Designing a minibinder against D-ornithine 4,5-aminomutase subunit alpha

How does a small protein hold on to a surface that is both greasy and charged? This site on the alpha subunit of bacterial D-ornithine 4,5-aminomutase is mostly helical, with aliphatic and aromatic side chains lying among arginines, lysines and carboxylates. A binder must cover the nonpolar parts without stranding polar groups away from water. Every structure here is generated by a model, and every effect on binding is predicted by scoring those interfaces, not measured.

Target sequence: MTDDRIARFEKRRETLKKMNDEQLKARFWELCNKVVEPVLDLARTHTSPSIERAVLLRMGVDSVSSHGVVDRVQEAGLLAKGAGHCVLKVAQKTGKDIRGAAQAILDDKTVLNGLF

Starting binder sequence: SYKDELLRMLDRTKNYIDEILELLEFMPMPEKTKEKIRNSLRKLKAAIEQYQEAIKESEDGEPSDEVLSAFADYIFEGRMFHHLLEIIKSQ

Co-folded model of the target and the binder:
């Protein structure tokens, strides 16, 4: 019933109000890990160059560049970590935007060293 | 079955997302950071829902283009969320 859902929501809110900052942070990271873990597991076991290129296209990397990036990520043994994640890490490392990071990978595959 | 187990795992993930969204109200972090997290989780939850629908409508055998596209969307949004978390941890 509608009352049961409201009661459950209010009970959770009362529990949350009693938690200190350290408890809230611990629960937050625990839940975030539970959300991320299935993504990483499925990518590790079910990804492919085709899937990884599709991810790069969604990130704004052009089709031609996406092939080259995926090839270099796969050559580096990082395909299961994700070509998109590699691009994001390179962007963070170099200060470049997504397209610039993709180009950096195309220009020098050693930029992929030490990302993980 | 694998299909049923996958759908249940995705349901659990959506429940974890809802719990994070409730928890955020109480978190000691900037409102701008909270809004980035909410936006990323909304996108991920929507991608999960579309992936679940594609799975339910799929036939046994080779995955359809629709299933593969929805899977790619799910992986994309999940990795974007993961990356946001890494940024937050590094601060």
């Amino acid at each position: 019933m509608t009352d049961d859902r409201i009661a459950r929501f209010e009970k959770r809110r009362e529990t949350l109000k009693k938690m200190n900052d350290e408890q809230l942070k611990a629960r937050f990271w625990e839940l975030c890990n539970k959300v991320v873990e299935p993504v990483l597991d499925l990518a590790r076991t079910h990804t492919s160059p085709s899937i990884e290129r599709a991810v790069l296209l969604r990130m704004g990397v052009d089709s031609v560049s996406s092939h080259g990036v995926v090839d270099r990520v796969q050559e580096a043994g990082l395909l299961a970590k994700g070509a998109g994640h590699c691009v994001l890490k390179v962007a963070q490392k170099t200060g470049k935007d997504i397209r610039g990071a993709a180009q950096a990978i195309l220009d020098d595959k050693t930029v992929l060293n030490g990302l993980f | 079955s694998y299909k049923d187990e996958l759908l249940r795992m995705l349901d659990r993930t959506k429940n974890y997302i809802d719990e994070i969204l409730e928890l955020l109200e109480f978190m000691p972090m900037p409102e701008k950071t909270k809004e980035k997290i909410r936006n990323s989780l909304r996108k991920l939850k929507a991608a999960i829902e579309q992936y679940q629908e594609a799975i339910k409508e799929s036939e046994d055998g080779e995955p359809s283009d629709e299933v593969l596209s929805a899977f790619a969307d799910y992986i994309f949004e999940g990795r974007m969320f993961h990356h946001l978390l890494e940024i937050i941890k590094s601060q």

The binder has 91 residues and meets the target mainly through its first and third helices. All swaps are made in the binder. Each design is built on, and compared with, the best so far, called the current lead, which at first is the starting binder.

Design 1. What happens when an aromatic ring gives way to a flexible thioether, as in p.Phe76Met? Phe76, in the third helix, lies against target Val55, Arg58 and Met59. Result: The swap is predicted to stabilize the complex, and this design becomes the current lead. Met76 keeps the same partners. Elsewhere, binder Ala72 reaches target Arg58 and binder His83 reaches target Gln92, while binder Glu19 stops packing against target Arg12. A pliable chain may fit this patch more easily than a rigid ring, letting the helix settle closer.

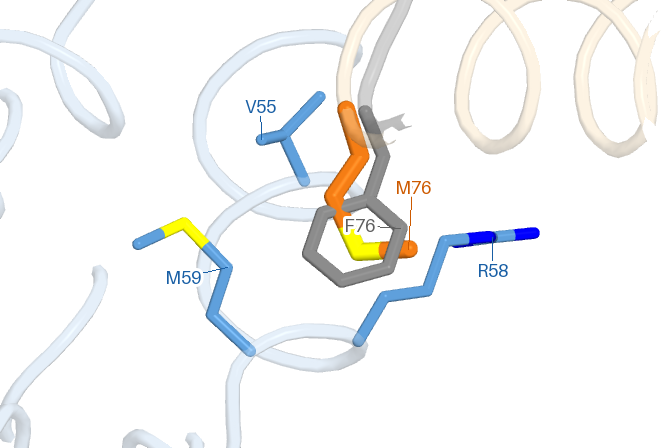
The p.Phe76Met swap beside target Val55, Arg58 and Met59, with the old side chain in gray, the new one in orange and target residues in blue. Dashes in these pictures mark polar contacts in a single prediction; the discussion ignores those that don't recur across predictions.

Design 2. How does the first helix respond to the shorter, branched side chain of p.Leu23Val? Leu23 rests on target Arg27 and Phe28. Result: The modelled interaction is essentially unchanged, and the current lead stays. Val23 keeps Phe28 and trades Arg27 for target Leu16, while binder Leu24 loses touch with Phe28. One nonpolar contact seems to stand in for another.

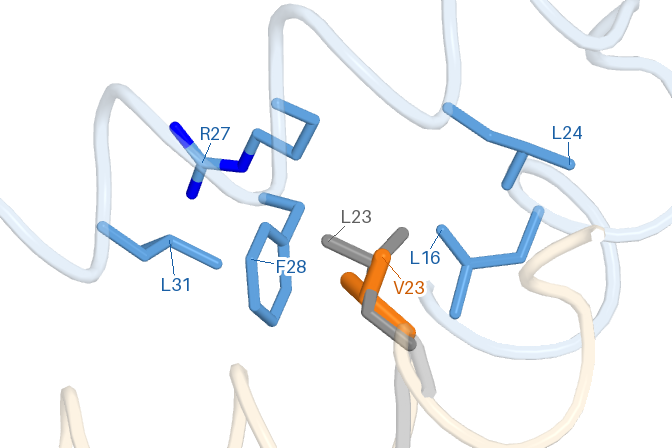
The p.Leu23Val swap, with target Leu16, Leu24, Arg27, Phe28 and Leu31.

Design 3. What if p.Leu23Val is paired with p.Lys89Arg? Leu23 again starts on target Arg27 and Phe28, and binder Lys89, in the third helix, lies against target Trp29. Result: By the score, the pair is level with the current lead and is not kept. Val23 meets target Leu16 and Phe28 as before, and Arg89 stays on Trp29. Either long, positively charged side chain can lie along an indole ring, which may be why little changes.

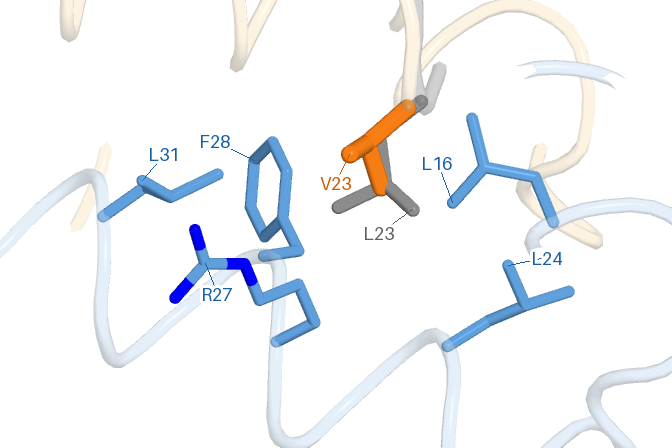
The p.Leu23Val swap in design 3, with target Leu16, Leu24, Arg27, Phe28 and Leu31.

Design 4. Is one positive charge equivalent to another in p.Arg79Lys? Arg79, in the third helix, forms a salt bridge with target Glu52 and presses against target Gly82. Result: This design is predicted to bind more weakly and is dropped. Lys79 leaves both partners, hydrogen-bonding to the backbone of target Lys81 and leaning on target His85. Charge alone is evidently not enough, and the likely requirement is a side chain whose reach and shape let it engage Glu52 while lying against Gly82.

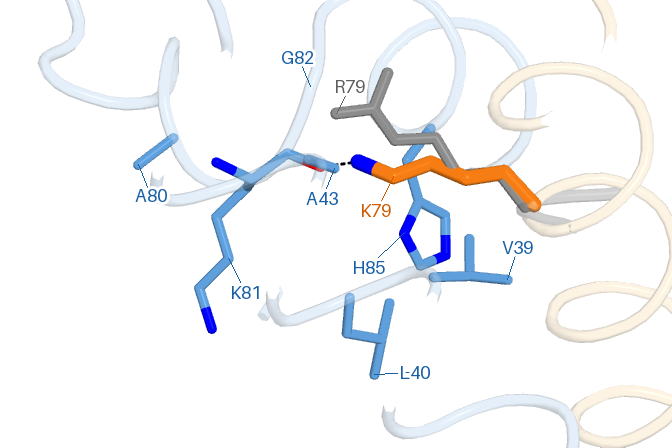
The p.Arg79Lys swap, with target residues including Ala43, Lys81, Gly82 and His85.

Design 5. What does the polar amide of p.Leu68Gln do at the edge of the interface? Leu68, in the third helix, only grazes target Ile51. Result: Predicted binding hardly moves, so the swap is left behind. Gln68 makes no lasting contact with the target, and the leucine probably had little to contribute.

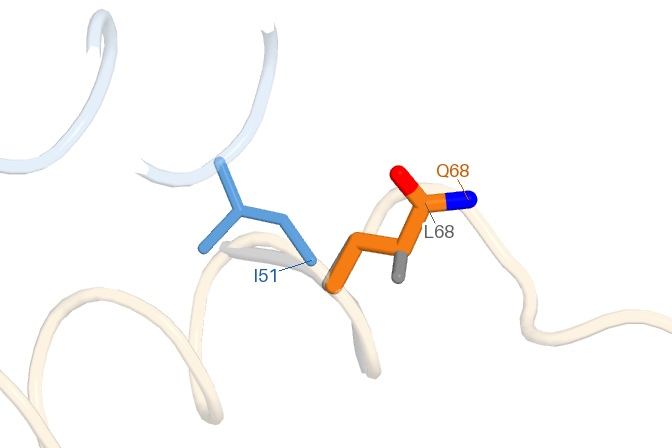
The p.Leu68Gln swap near target Ile51.

Design 6. What follows when p.Phe26Asn puts a small polar group in place of a large ring? Phe26, at the end of the first helix, lies across target Arg13, Leu16, Lys17 and Leu24. Result: The design scores about the same as the current lead, which stands. Asn26 merely brushes target Leu24, and the salt bridge from binder Glu25 to target Arg13 disappears, as does the hydrogen bond from binder Tyr2 to target His46. Binder Leu23 picks up target Leu24, but the contacts do not really explain why these losses cost so little.

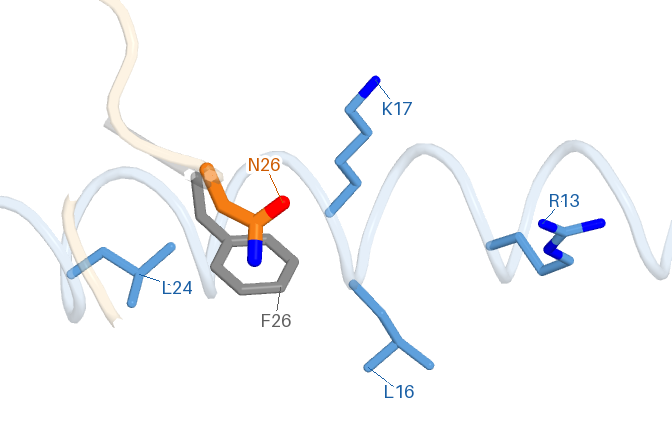
The p.Phe26Asn swap, with target Arg13, Leu16, Lys17 and Leu24.

Design 7. How much does one carbon matter in p.Ile75Val? Ile75, in the third helix, contacts target Val39 and Ala43. Result: The complex is predicted to be about as stable as before, and Ile75 stays. Val75 holds Ala43 but loses Val39, whose backbone gains a hydrogen bond from binder Tyr74. The small loss and gain may offset each other.

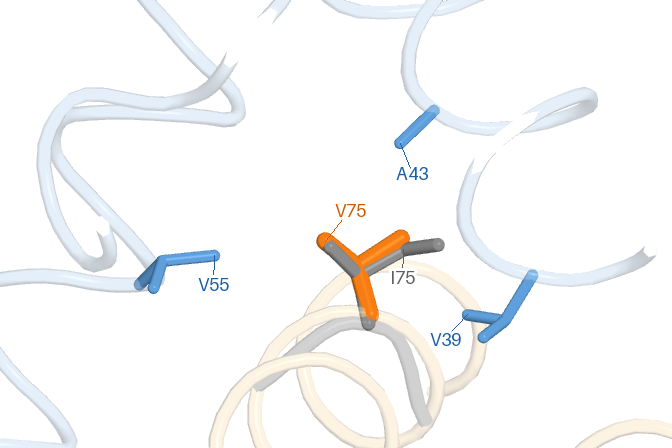
The p.Ile75Val swap, with target Val39, Ala43 and Val55.

Design 8. What is the effect of shortening an acidic side chain with p.Glu25Asp? Glu25, in the first helix, makes a salt bridge with target Arg13. Result: The modelled interaction gets neither clearly stronger nor clearly weaker, and the swap is not adopted. Asp25 has no persistent target partner. A salt bridge near the rim competes with water, so this one may be worth little, as design 6 also suggests.

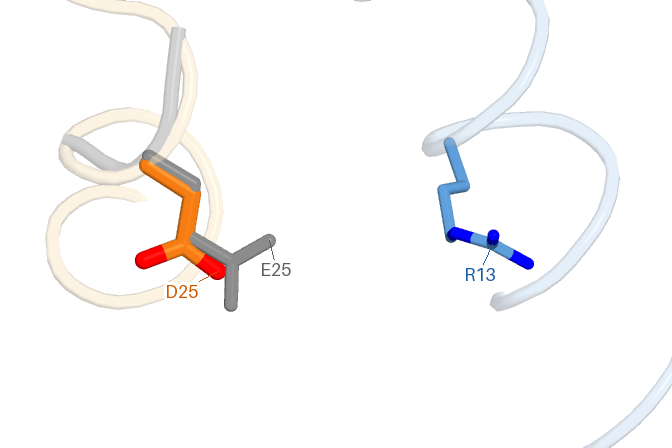
The p.Glu25Asp swap near target Arg13.

Design 9. What does the charge reversal p.Glu57Lys do alongside p.Ile75Val? Glu57, in the second helix, has no regular contact with the target, while Ile75 touches target Val39 and Ala43. Result: Predicted binding is much the same, leaving the current lead in place. Lys57 also stays clear of the target, and Val75 behaves as in design 7. The charge at position 57 appears to matter little to this interface.

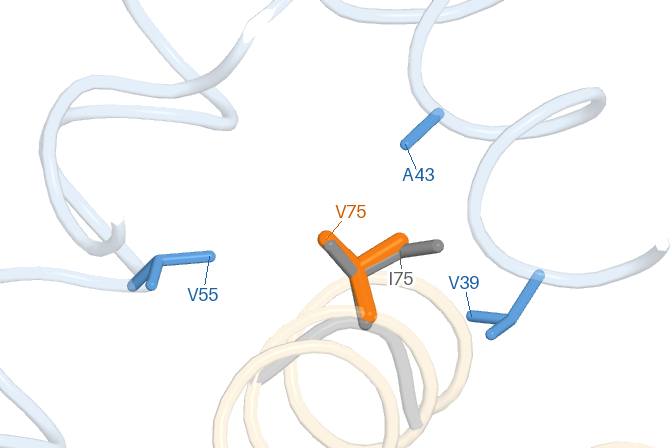
The p.Ile75Val swap in design 9, with target Val39, Ala43 and Val55.

Design 10. How does a longer, unbranched chain fare in p.Leu23Met? Leu23 sits against target Arg27 and Phe28. Result: The score cannot separate this design from the current lead, so leucine remains. Met23 keeps both partners and adds target Leu16 and Leu24, but other contacts lapse, including that of binder Leu24 with target Phe28. Leucine, valine and methionine all cover Phe28, which may be most of what this position needs to do.

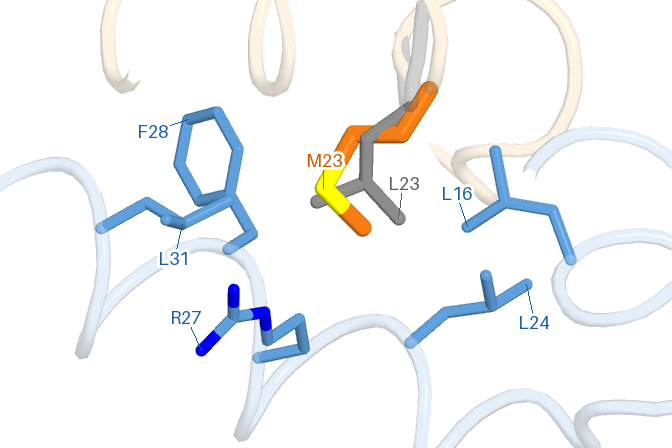
The p.Leu23Met swap, with target Leu16, Leu24, Arg27, Phe28 and Leu31.

Design 11. What happens when p.Ile75Phe brings a ring into the third helix? Ile75 is in contact with target Val39 and Ala43. Result: No real change in stability is predicted, and the swap is set aside. Phe75 keeps those partners and spreads onto target Leu42, Thr47 and Ile51. The position seems to accept nonpolar side chains of quite different sizes, and touching more of the target does not by itself improve the prediction.

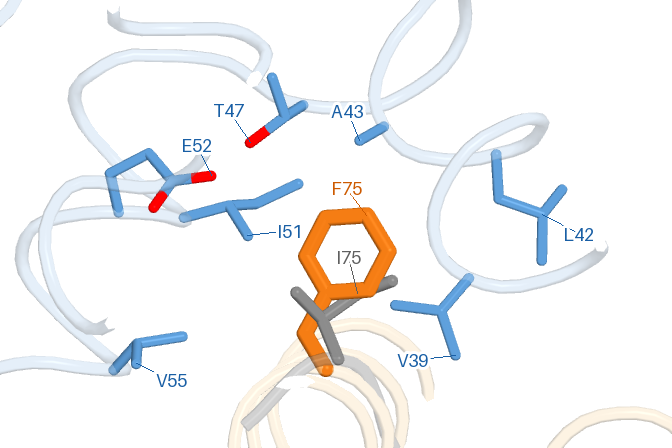
The p.Ile75Phe swap, with target residues including Val39, Leu42, Ala43, Thr47 and Ile51.

Design 12. What comes of making p.Tyr74Phe and p.Arg79Tyr together in the third helix? Tyr74 lies on target Val39 and Leu42, and Arg79 pairs with target Glu52 while touching target Gly82. Result: The design is predicted to bind more tightly and takes over as the current lead, carrying both swaps along with Met76. Phe74 keeps the same partners without the hydroxyl. Tyr79 hydrogen-bonds to Glu52 and nestles among target Leu40, Ala43, Val55, Gly82, Gly84 and His85. Its ring plausibly fills the space left by the small alanine and glycines, while retaining the partners that lysine lost. Neither swap is tested alone, however, so the gain belongs to the pair.

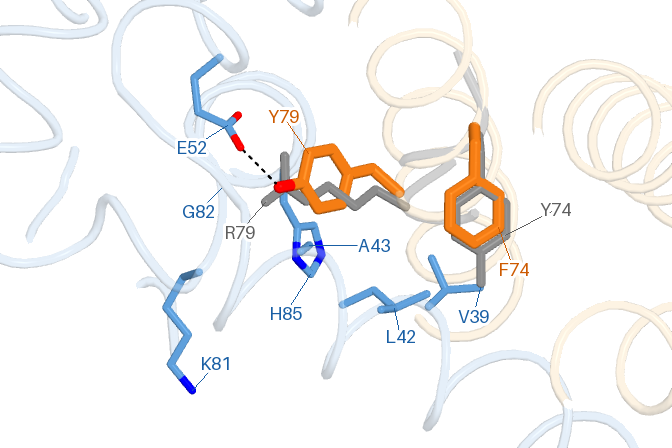
The p.Arg79Tyr and p.Tyr74Phe swaps, with target residues including Val39, Leu42, Ala43, Glu52, Gly82 and His85.

Design 13. How does the interface take an aliphatic group in place of an imidazole, as in p.His83Leu? His83, in the third helix, hydrogen-bonds to the backbone of target Leu88 and rests against that residue, target Lys89 and target Gln92. Result: The modelled interaction gets weaker, so histidine stays. Leu83 still touches Leu88 and Gln92, but loses Lys89 and cannot make the hydrogen bond. Binder Tyr79 also loses its hydrogen bond to target Glu52. The likeliest reading is that position 83 benefits from a polar group able to satisfy the target's backbone.

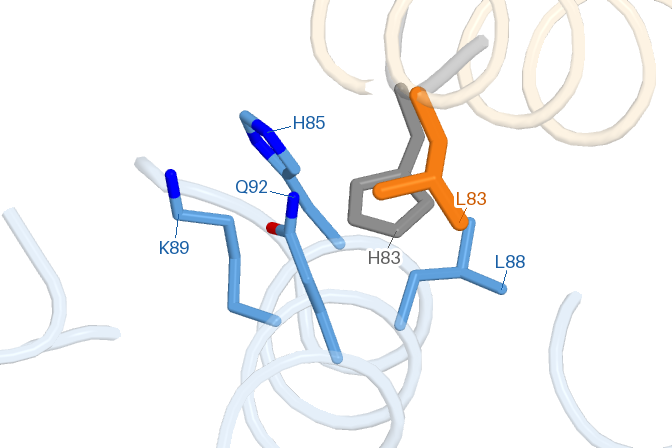
The p.His83Leu swap, with target His85, Leu88, Lys89 and Gln92.

Design 14. What does the jump from a methyl group to a phenol do in p.Ala72Tyr? Ala72, in the third helix, sits against target Arg58. Result: The swap is predicted to destabilize the complex and is discarded. Tyr72 reaches target Ile51 and Ala54 as well as Arg58, but its neighbours give ground. Binder Phe71 leaves target Leu42, binder Asp73 stops packing on Arg58, and binder Met76 leaves target Val55. The ring may act as a wedge where the helices otherwise approach closely.

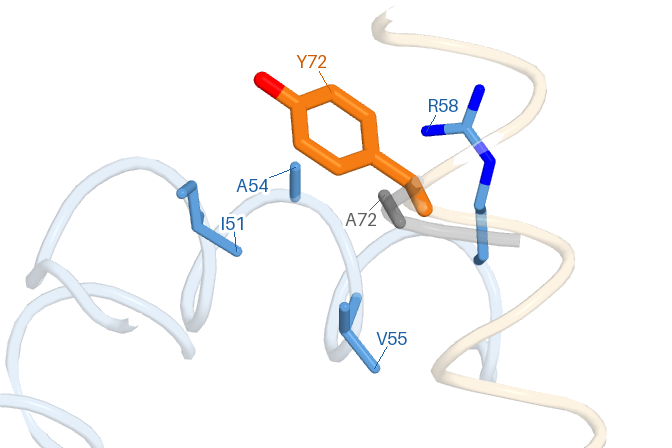
The p.Ala72Tyr swap, with target Ile51, Ala54, Val55 and Arg58.

Design 15. What is the combined effect of p.Tyr16His and p.Leu85Asp? Tyr16, in the first helix, contacts target Leu31 and Lys34, and Leu85, in the third, covers target Phe28, Trp29 and Cys32. Result: Predicted binding stays roughly where it was, and neither swap goes forward. His16 keeps only Lys34 and Asp85 only Cys32, while binder Lys89 gains a hydrogen bond to target Asn33. A carboxylate beside a nonpolar patch would usually be costly, and the contacts leave the lack of a penalty largely unexplained.

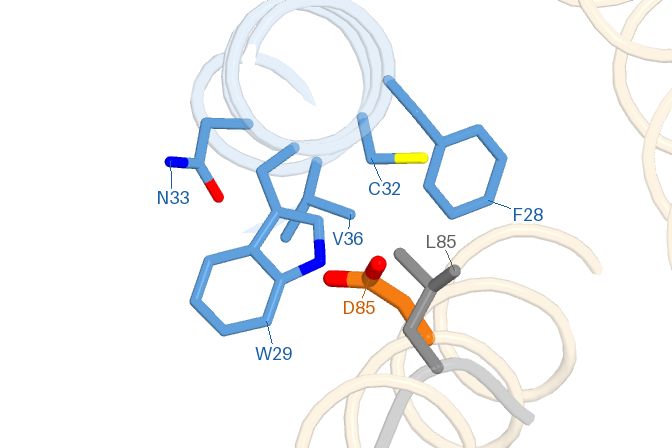
The p.Leu85Asp swap, with target Phe28, Trp29, Cys32, Asn33 and Val36.

Design 16. How do p.Phe71Tyr and p.Leu85Met play out at opposite ends of the third helix? Phe71 touches target Leu42, His46 and Ile51, and Leu85 touches target Phe28, Trp29 and Cys32. Result: The design is neither superior nor inferior by the score, and the current lead holds. Tyr71 keeps His46 and Ile51 and hydrogen-bonds to the backbone of Leu42, while Met85 trades Phe28 for target Val36. Gains and losses may cancel. The hydrogen bond from binder Tyr79 to target Glu52 vanishes here too, so its loss alone probably does not explain design 13.

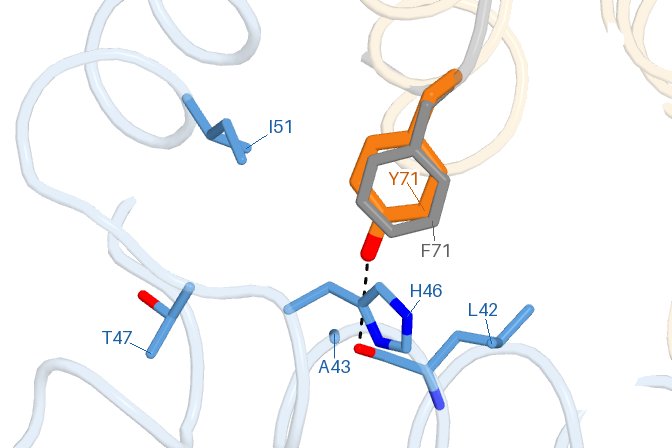
The p.Phe71Tyr swap, with target Leu42, Ala43, His46, Thr47 and Ile51.

The best overall is design 12, carrying p.Tyr74Phe, p.Phe76Met and p.Arg79Tyr. It is far superior to the starting binder by the score, and its interface is predicted with confidence.

Final binder sequence: SYKDELLRMLDRTKNYIDEILELLEFMPMPEKTKEKIRNSLRKLKAAIEQYQEAIKESEDGEPSDEVLSAFADFIMEGYMFHHLLEIIKSQ

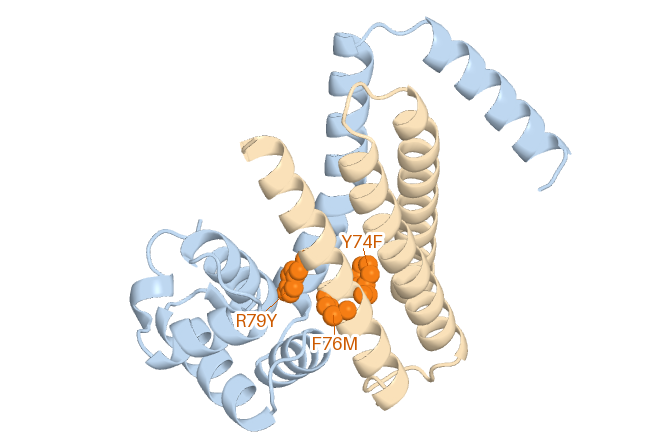
The whole final complex, with the target in pale blue, the binder in pale orange and the side chains that differ from the start as orange spheres.

So what does this target want from a binder? The predictions favor a broad nonpolar face, with binder Ile20, Leu23, Met27, Phe81 and Leu85 covering the stretch from target Phe28 to Val36, and they respond most to the third helix. There they favor flexible methionine at 76 against target Val55, Arg58 and Met59, a small residue at 72, and a hydrogen-bonding histidine at 83 beside target Leu88. At 79 they favor a side chain that reaches target Glu52 and lies against Gly82, with tyrosine, accompanied by phenylalanine at 74, the best tried.

Binder positions 23 and 75 accept several nonpolar side chains, and the swaps tried at 25, 26, 57 and 68 make little predicted difference. The predictions argue against lysine at 79, leucine at 83 and a bulky ring at 72, and against assuming that a side chain with more contacts makes a better design.